Binder variants against integration host factor subunit alpha

The target is bacterial integration host factor subunit alpha.

Target sequence: MTTLTKRKIAEAVSERLGFSVRCSLKLVEALCGEIKAALRSEEKVKIVRFGTFSAKEKGARRCINPVTGEPILIAPRRTVVFHPSRNLKAAVNGRGGLSGTDRSAPRENPLP

Starting binder sequence: SAAEELARIAEELFREMLREGGKNEELPFYGVILTIAANAKNGEPMSPEARRIFDRAMDRVFNQ

Structure prediction before any mutation:
Amino acid sequence: MTTLTKRKIAEAVSERLGFSVRCSLKLVEALCGEIKAALRSEEKVKIVRFGTFSAKEKGARRCINPVTGEPILIAPRRTVVFHPSRNLKAAVNGRGGLSGTDRSAPRENPLP
Amino acid sequence: SAAEELARIAEELFREMLREGGKNEELPFYGVILTIAANAKNGEPMSPEARRIFDRAMDRVFNQ
């Protein structure tokens, strides 16, 4: 339920830049589009102190359906990969208080 | 403050990106957007890619 939404991002942009929330929402949408366009041309998008976004192609894969035993082909697709900077990792630790807090060891793919 | 709020949102976004495993491709973009907005406000350096992206987005919103 607490999904970070485009509206919450637009509100933060509005606070930082002084635009209306409505204008900031349009800007958020335009930024998303321009980032996707940059990544389609296989550029990296590096943000100083935050990290690097890059496009990665996942090739077609041939797998066996473990239920039926039939071969399946998984279609190729592009995904976005994010590599956080050391500065971002350090900021998360500093915000969480002491070293070794429950935030200093990100949970690997937590399962319910 | 706004800077602290942006830092909290960026931290939350980073945790969501780790949990999602890349399934929500827009989550990483929200981190870029917040960082660009913060840098633009304070006049801090942007990477050339970030500046180009920001300038084109501004043009689309305010000139188109």

All structures and binding effects are computational predictions, with no experimental measurement behind them.

The first mutant, p.Val32Gly in binder helix 2, scores far above the starting design and becomes the parent sequence. Val32 rests against target Ile35, Ile47 and Phe53, whereas Gly32 only grazes target Ile47 and Phe50. Nearby, binder Ile33 reaches target Cys32, binder Ile36 meets target Ile47, and binder Asn39 hydrogen-bonds to the backbone of target Val48, although helix 1 loses some contact. Removing the side chain probably lets helix 2 settle closer.

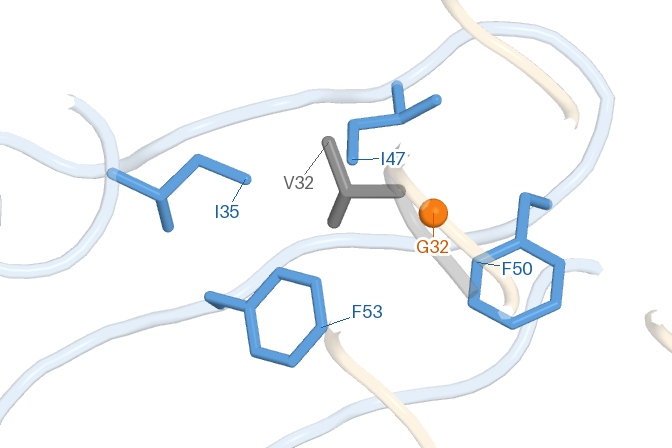
The p.Val32Gly swap, with the old residue in gray, the new one in orange, and target Ile35, Ile47, Phe50 and Phe53 in blue. Throughout, dashed lines are the polar contacts of just the one model drawn; only those that persist from model to model count as bonds in the text.

In helix 1, p.Met17Tyr is expected to help and is carried forward. Neither side chain keeps a stable contact with the target. Binder Arg15 now meets target Val92 and binder Tyr30 meets target Thr5, so the benefit may be indirect.

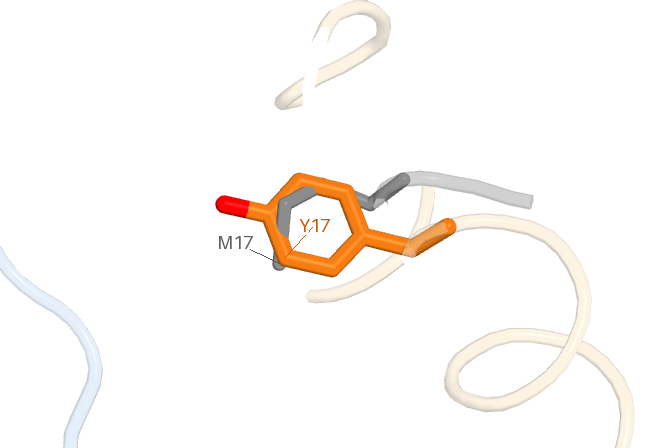
The p.Met17Tyr swap, with no target residue near enough to draw.

Combining p.Gly32Leu with p.Arg56Lys in helix 3 puts the mutant far behind the parent sequence. Leu32 presses into target Ile35, Ile47, Phe50 and Phe53, and the hydrogen bond from binder Asn39 disappears. Lys56 still touches target Glu34 but lacks the salt bridge that arginine makes. Leucine may prop the helix away, though either swap could contribute to the loss.

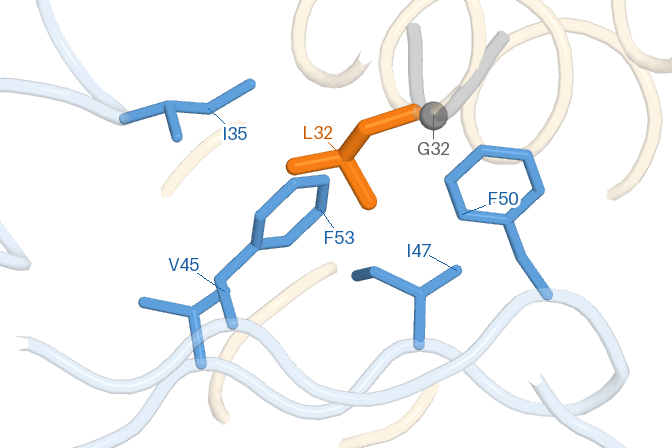
The p.Gly32Leu swap beside target Ile35, Val45, Ile47, Phe50 and Phe53.

The loop swap p.Gly22Arg scores level with the parent sequence and is not kept. Gly22 has no lasting target contact, and Arg22 only brushes target Asn109. A salt bridge appears between binder Glu11 and target Arg95 without evident benefit.

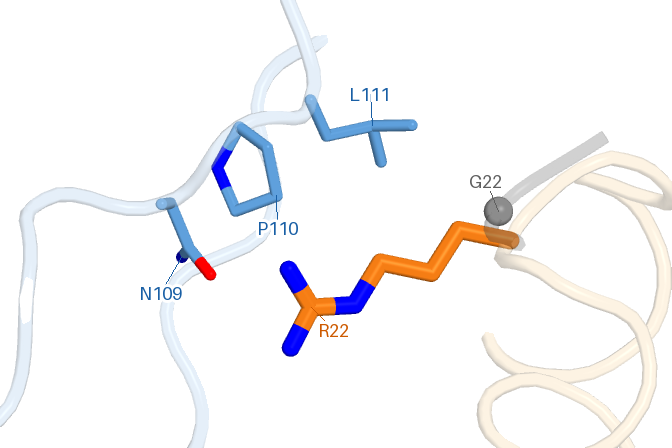
The p.Gly22Arg swap near target Asn109, Pro110 and Leu111.

Together, p.Pro28Trp in helix 2 and p.Glu49Asp in helix 3 are expected to hurt. Both positions keep their target partners: Phe53 and Phe82 for residue 28, and Val45 and the Lys46 backbone for residue 49. The binder shifts, however, gaining contacts through helix 2 while helix 1 loses contacts with target Ala12, Arg16 and Ala91. The bulky indole or the shorter acid could drive this movement, and neither is retained.

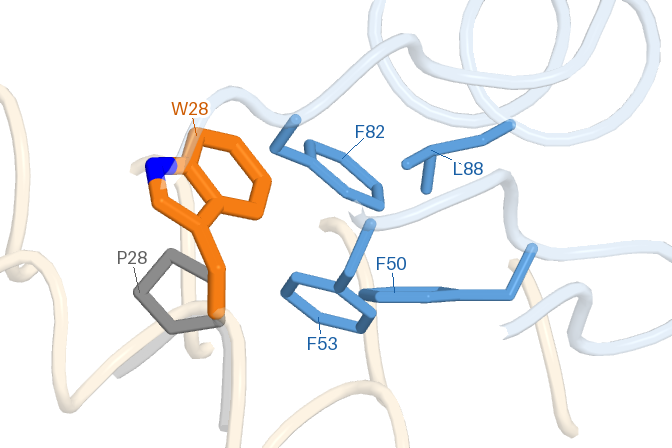
The p.Pro28Trp swap with target Phe50, Phe53, Phe82 and Leu88.

With p.Phe54Arg in helix 3, the prediction is essentially unchanged, and the parent sequence stays. Both side chains make only glancing contact with target Leu31, which may explain why a charge can replace an aromatic ring here.

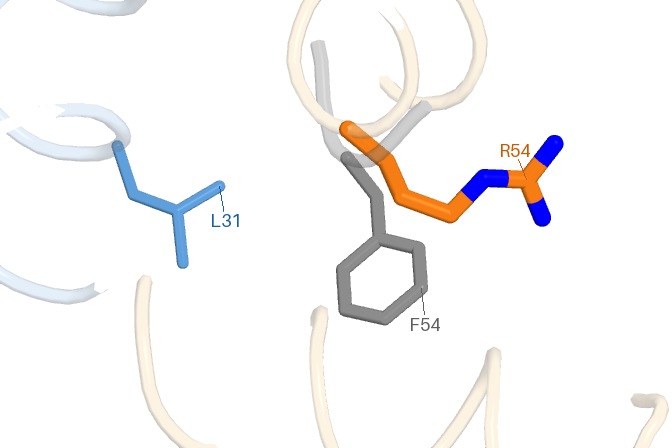
The p.Phe54Arg swap next to target Leu31.

The loop mutant p.Ser47Arg also comes out even and is set aside. Arg47 stays against target Lys46 but gives up the hydrogen bond from serine to that residue's backbone. The bond may matter little, or a new contact between binder Leu13 and target Ile9 may offset its loss.

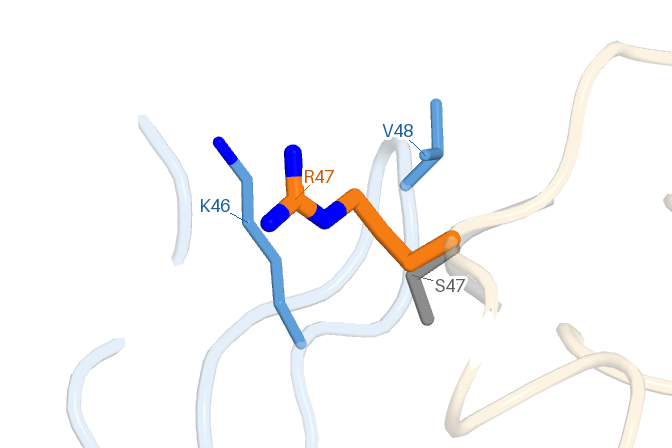
The p.Ser47Arg swap beside target Lys46 and Val48.

On its own, p.Gly32Met scores below the parent sequence, so glycine stays. Met32 lies against target Ile35, Ile47, Phe50 and Phe53, a patch that glycine hardly reaches. Methionine suits such hydrophobic partners chemically, so the likely problem is space. Like valine, it makes more local contact than glycine yet fares worse.

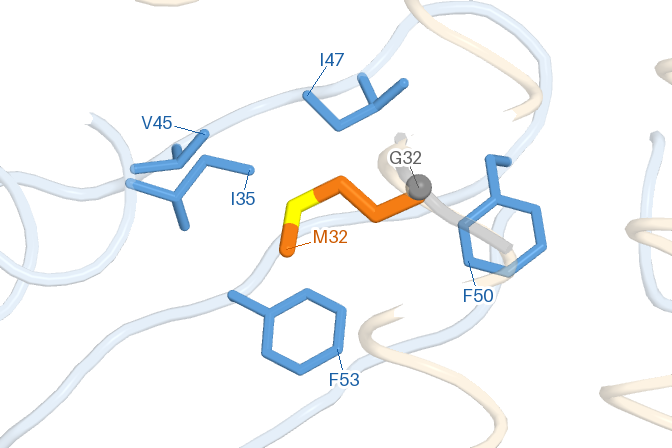
The p.Gly32Met swap among target Ile35, Val45, Ile47, Phe50 and Phe53.

A mutant pairing p.Ile33Ala in helix 2 with p.Phe54Leu comes out ahead in the prediction, and both swaps join the parent sequence. Ile33 touches target Val28, Leu31 and Cys32, while Ala33 keeps only Leu31. Binder residue 54 still just skims that leucine. Elsewhere, binder Leu6 and Leu13 gain target Val13 and Ile9, respectively, and binder Glu26 forms a salt bridge with target Lys36. Smaller side chains may allow better seating, but neither swap can be credited alone.

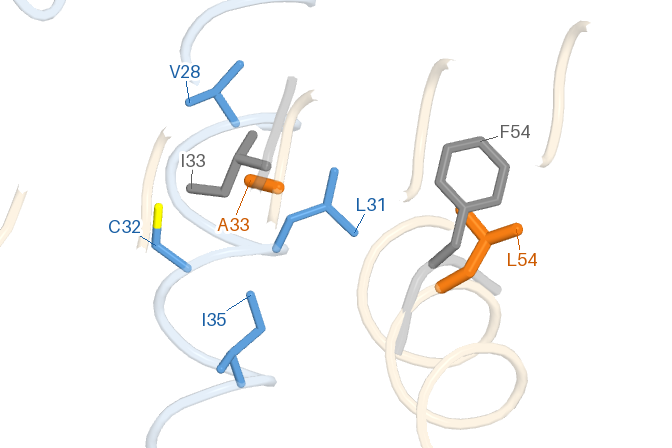
The p.Ile33Ala and p.Phe54Leu swaps with target Val28, Leu31, Cys32 and Ile35.

The helix 1 swap p.Phe14Tyr is expected neither to help nor to hurt, and is not adopted here. Either ring lies against target Phe50, Phe82, Pro84, Leu88 and Val92, suggesting that the hydroxyl adds little to this hydrophobic contact.

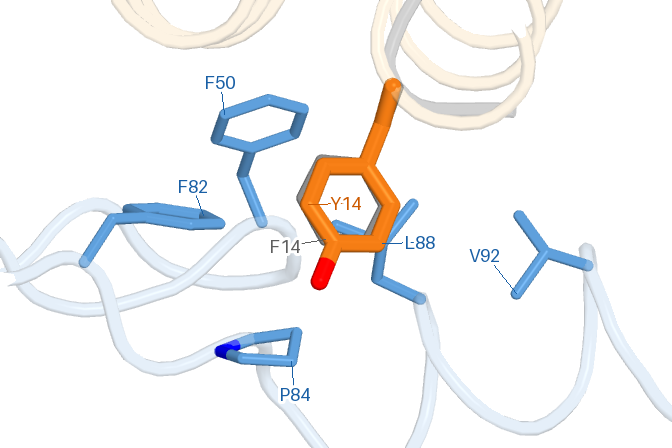
The p.Phe14Tyr swap against target Phe50, Phe82, Pro84, Leu88 and Val92.

When p.Leu6Glu in helix 1 accompanies p.Gly32Met, the mutant scores far below the parent sequence. Leu6 covers target Val13, Arg16 and Leu17, whereas Glu6 forms a salt bridge with the arginine and loses both nonpolar partners. Binder Ala2 and Glu5 also leave that arginine, and Met32 again occupies the patch around target Ile47. The drop exceeds that for methionine alone, hinting at a further cost from glutamate, although the parent sequences differ.

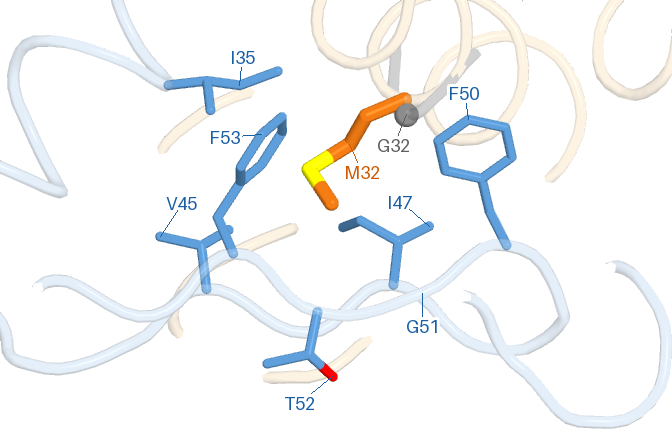
The p.Gly32Met swap with nearby target residues, including Ile35, Ile47, Phe50 and Phe53.

The combination of p.Glu16Trp, p.Pro28Asp, p.Gly32Tyr and p.Phe62Trp, spanning all three helices, comes out far behind and is discarded. In the parent sequence, Glu16 has no steady partner, Pro28 touches target Phe53 and Phe82, and binder Phe62 touches target Phe19 and Cys23. The mutant cannot be placed reliably on the target, so its contacts are unknown. Crowding by Tyr32 and the charge of Asp28 beside aromatic rings are plausible causes.

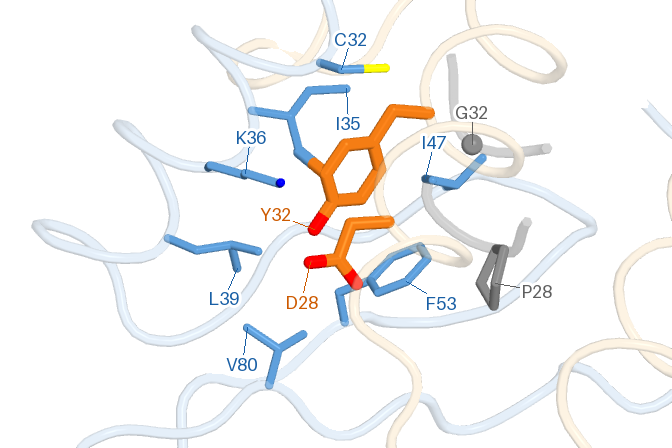
The p.Gly32Tyr and p.Pro28Asp swaps with target residues including Ile35, Leu39, Ile47, Phe53 and Val80.

Removing a helix 1 charge with p.Glu16Gln leaves the prediction about the same, and glutamate stays. Neither residue engages the target consistently, which fits the neutral result.

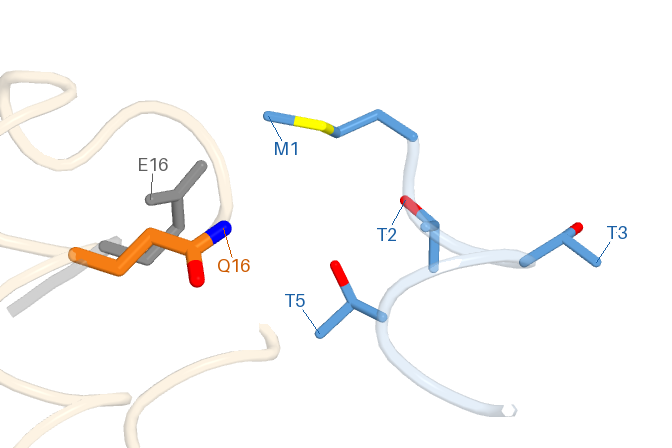
The p.Glu16Gln swap near target Met1, Thr2, Thr3 and Thr5.

A mutant carrying p.Ala7Arg and p.Phe14Tyr in helix 1, with p.Pro28Ile and p.Ala37Leu in helix 2, scores above the parent sequence and replaces it. Ala37 scarcely reaches target Leu17 and Leu31, but Leu37 nestles among both and target Val13 and Leu27. Ile28 keeps the partners of proline, and Tyr14 keeps those of phenylalanine except target Phe50. Arg7, unlike alanine, touches target Arg49, bringing like charges together. Binder Glu26 exchanges its salt bridge to target Lys36 for contacts that include target Met1. Better hydrophobic filling by Leu37 is a reasonable explanation, but only p.Phe14Tyr has been tested alone, with no clear effect.

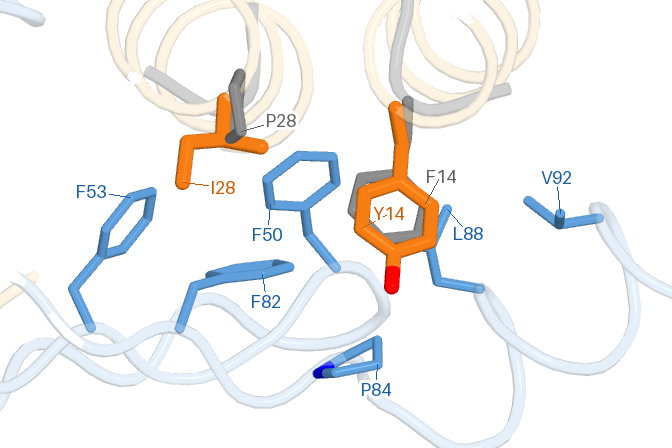
The p.Phe14Tyr and p.Pro28Ile swaps with target Phe50, Phe53, Phe82, Pro84, Leu88 and Val92.

The swaps p.Glu25Gln, p.Glu26Arg and p.Leu37Gln in helix 2, together with p.Arg56Met, are expected to hurt and are not kept. Gln37 loses target Val13 and puts a polar amide among target leucines. Arg26 turns a salt bridge with target Lys6 into a pairing of positive charges and loses target Met1. Gln25 trades side-chain contact with target Val80 for a hydrogen bond to its backbone, while Met56 remains against target Glu34. The changes at binder positions 26 and 37 seem the likeliest costs, though neither is isolated.

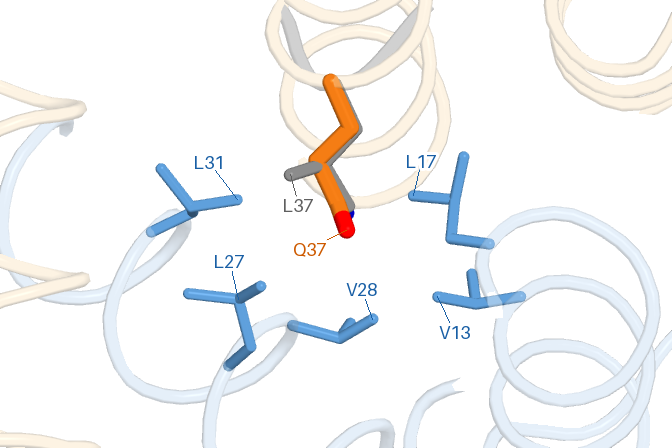
The p.Leu37Gln swap among target Val13, Leu17, Leu27, Val28 and Leu31.

With p.Tyr14Val, p.Ile28Leu, p.Gly31Val in helix 2 and p.Pro45Ile in a loop, the mutant falls behind the parent sequence. Val14 holds target Leu88 and Val92 but no longer reaches target Phe82 or Pro84. Leu28 keeps the same partners, Val31 bears more firmly than glycine on target Phe50, and Ile45, like proline, only grazes target Val48. Loss of the aromatic ring may be responsible, although crowding by Val31 is also possible.

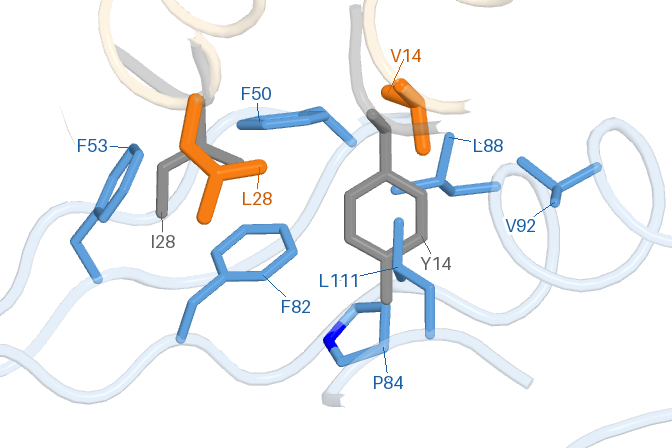
The p.Tyr14Val and p.Ile28Leu swaps with target residues including Phe53, Phe82, Pro84, Leu88 and Val92.

The best design overall carries p.Ala7Arg, p.Phe14Tyr, p.Met17Tyr, p.Pro28Ile, p.Val32Gly, p.Ile33Ala, p.Ala37Leu and p.Phe54Leu. It scores far above the starting design, and its interface is predicted with confidence.

Final binder sequence: SAAEELRRIAEELYREYLREGGKNEELIFYGGALTILANAKNGEPMSPEARRILDRAMDRVFNQ

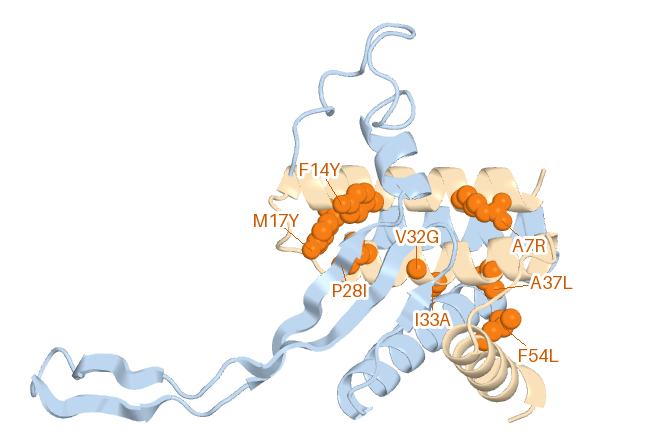
The final complex, with the target in pale blue, the binder in pale orange, and side chains that differ from the start as orange spheres.

The predictions favor a binder whose helix 2 is small where it meets target Ile35, Ile47 and Phe50. Glycine at binder position 32 is the best-supported preference, and alanine at 33 is favored as part of a pair. Larger hydrophobic side chains carry the surrounding interface: leucine at binder positions 6 and 37 against target Val13 and Leu17, an aromatic ring at 14 against target Phe82, Pro84 and Leu88, and a medium-sized nonpolar residue at 28 against target Phe53. Binder Phe29, Tyr30, Ile36 and Ile53 add further nonpolar contact, though none is varied here. Modelled salt bridges join binder Glu26 to target Lys6 and binder Arg60 to target Glu34.

The main thing to avoid is added bulk at binder position 32. On the weaker evidence of combined swaps, the predictions also disfavor polar residues at 6 and 37, a small side chain at 14, a positive charge at 26, and tryptophan or aspartate at 28.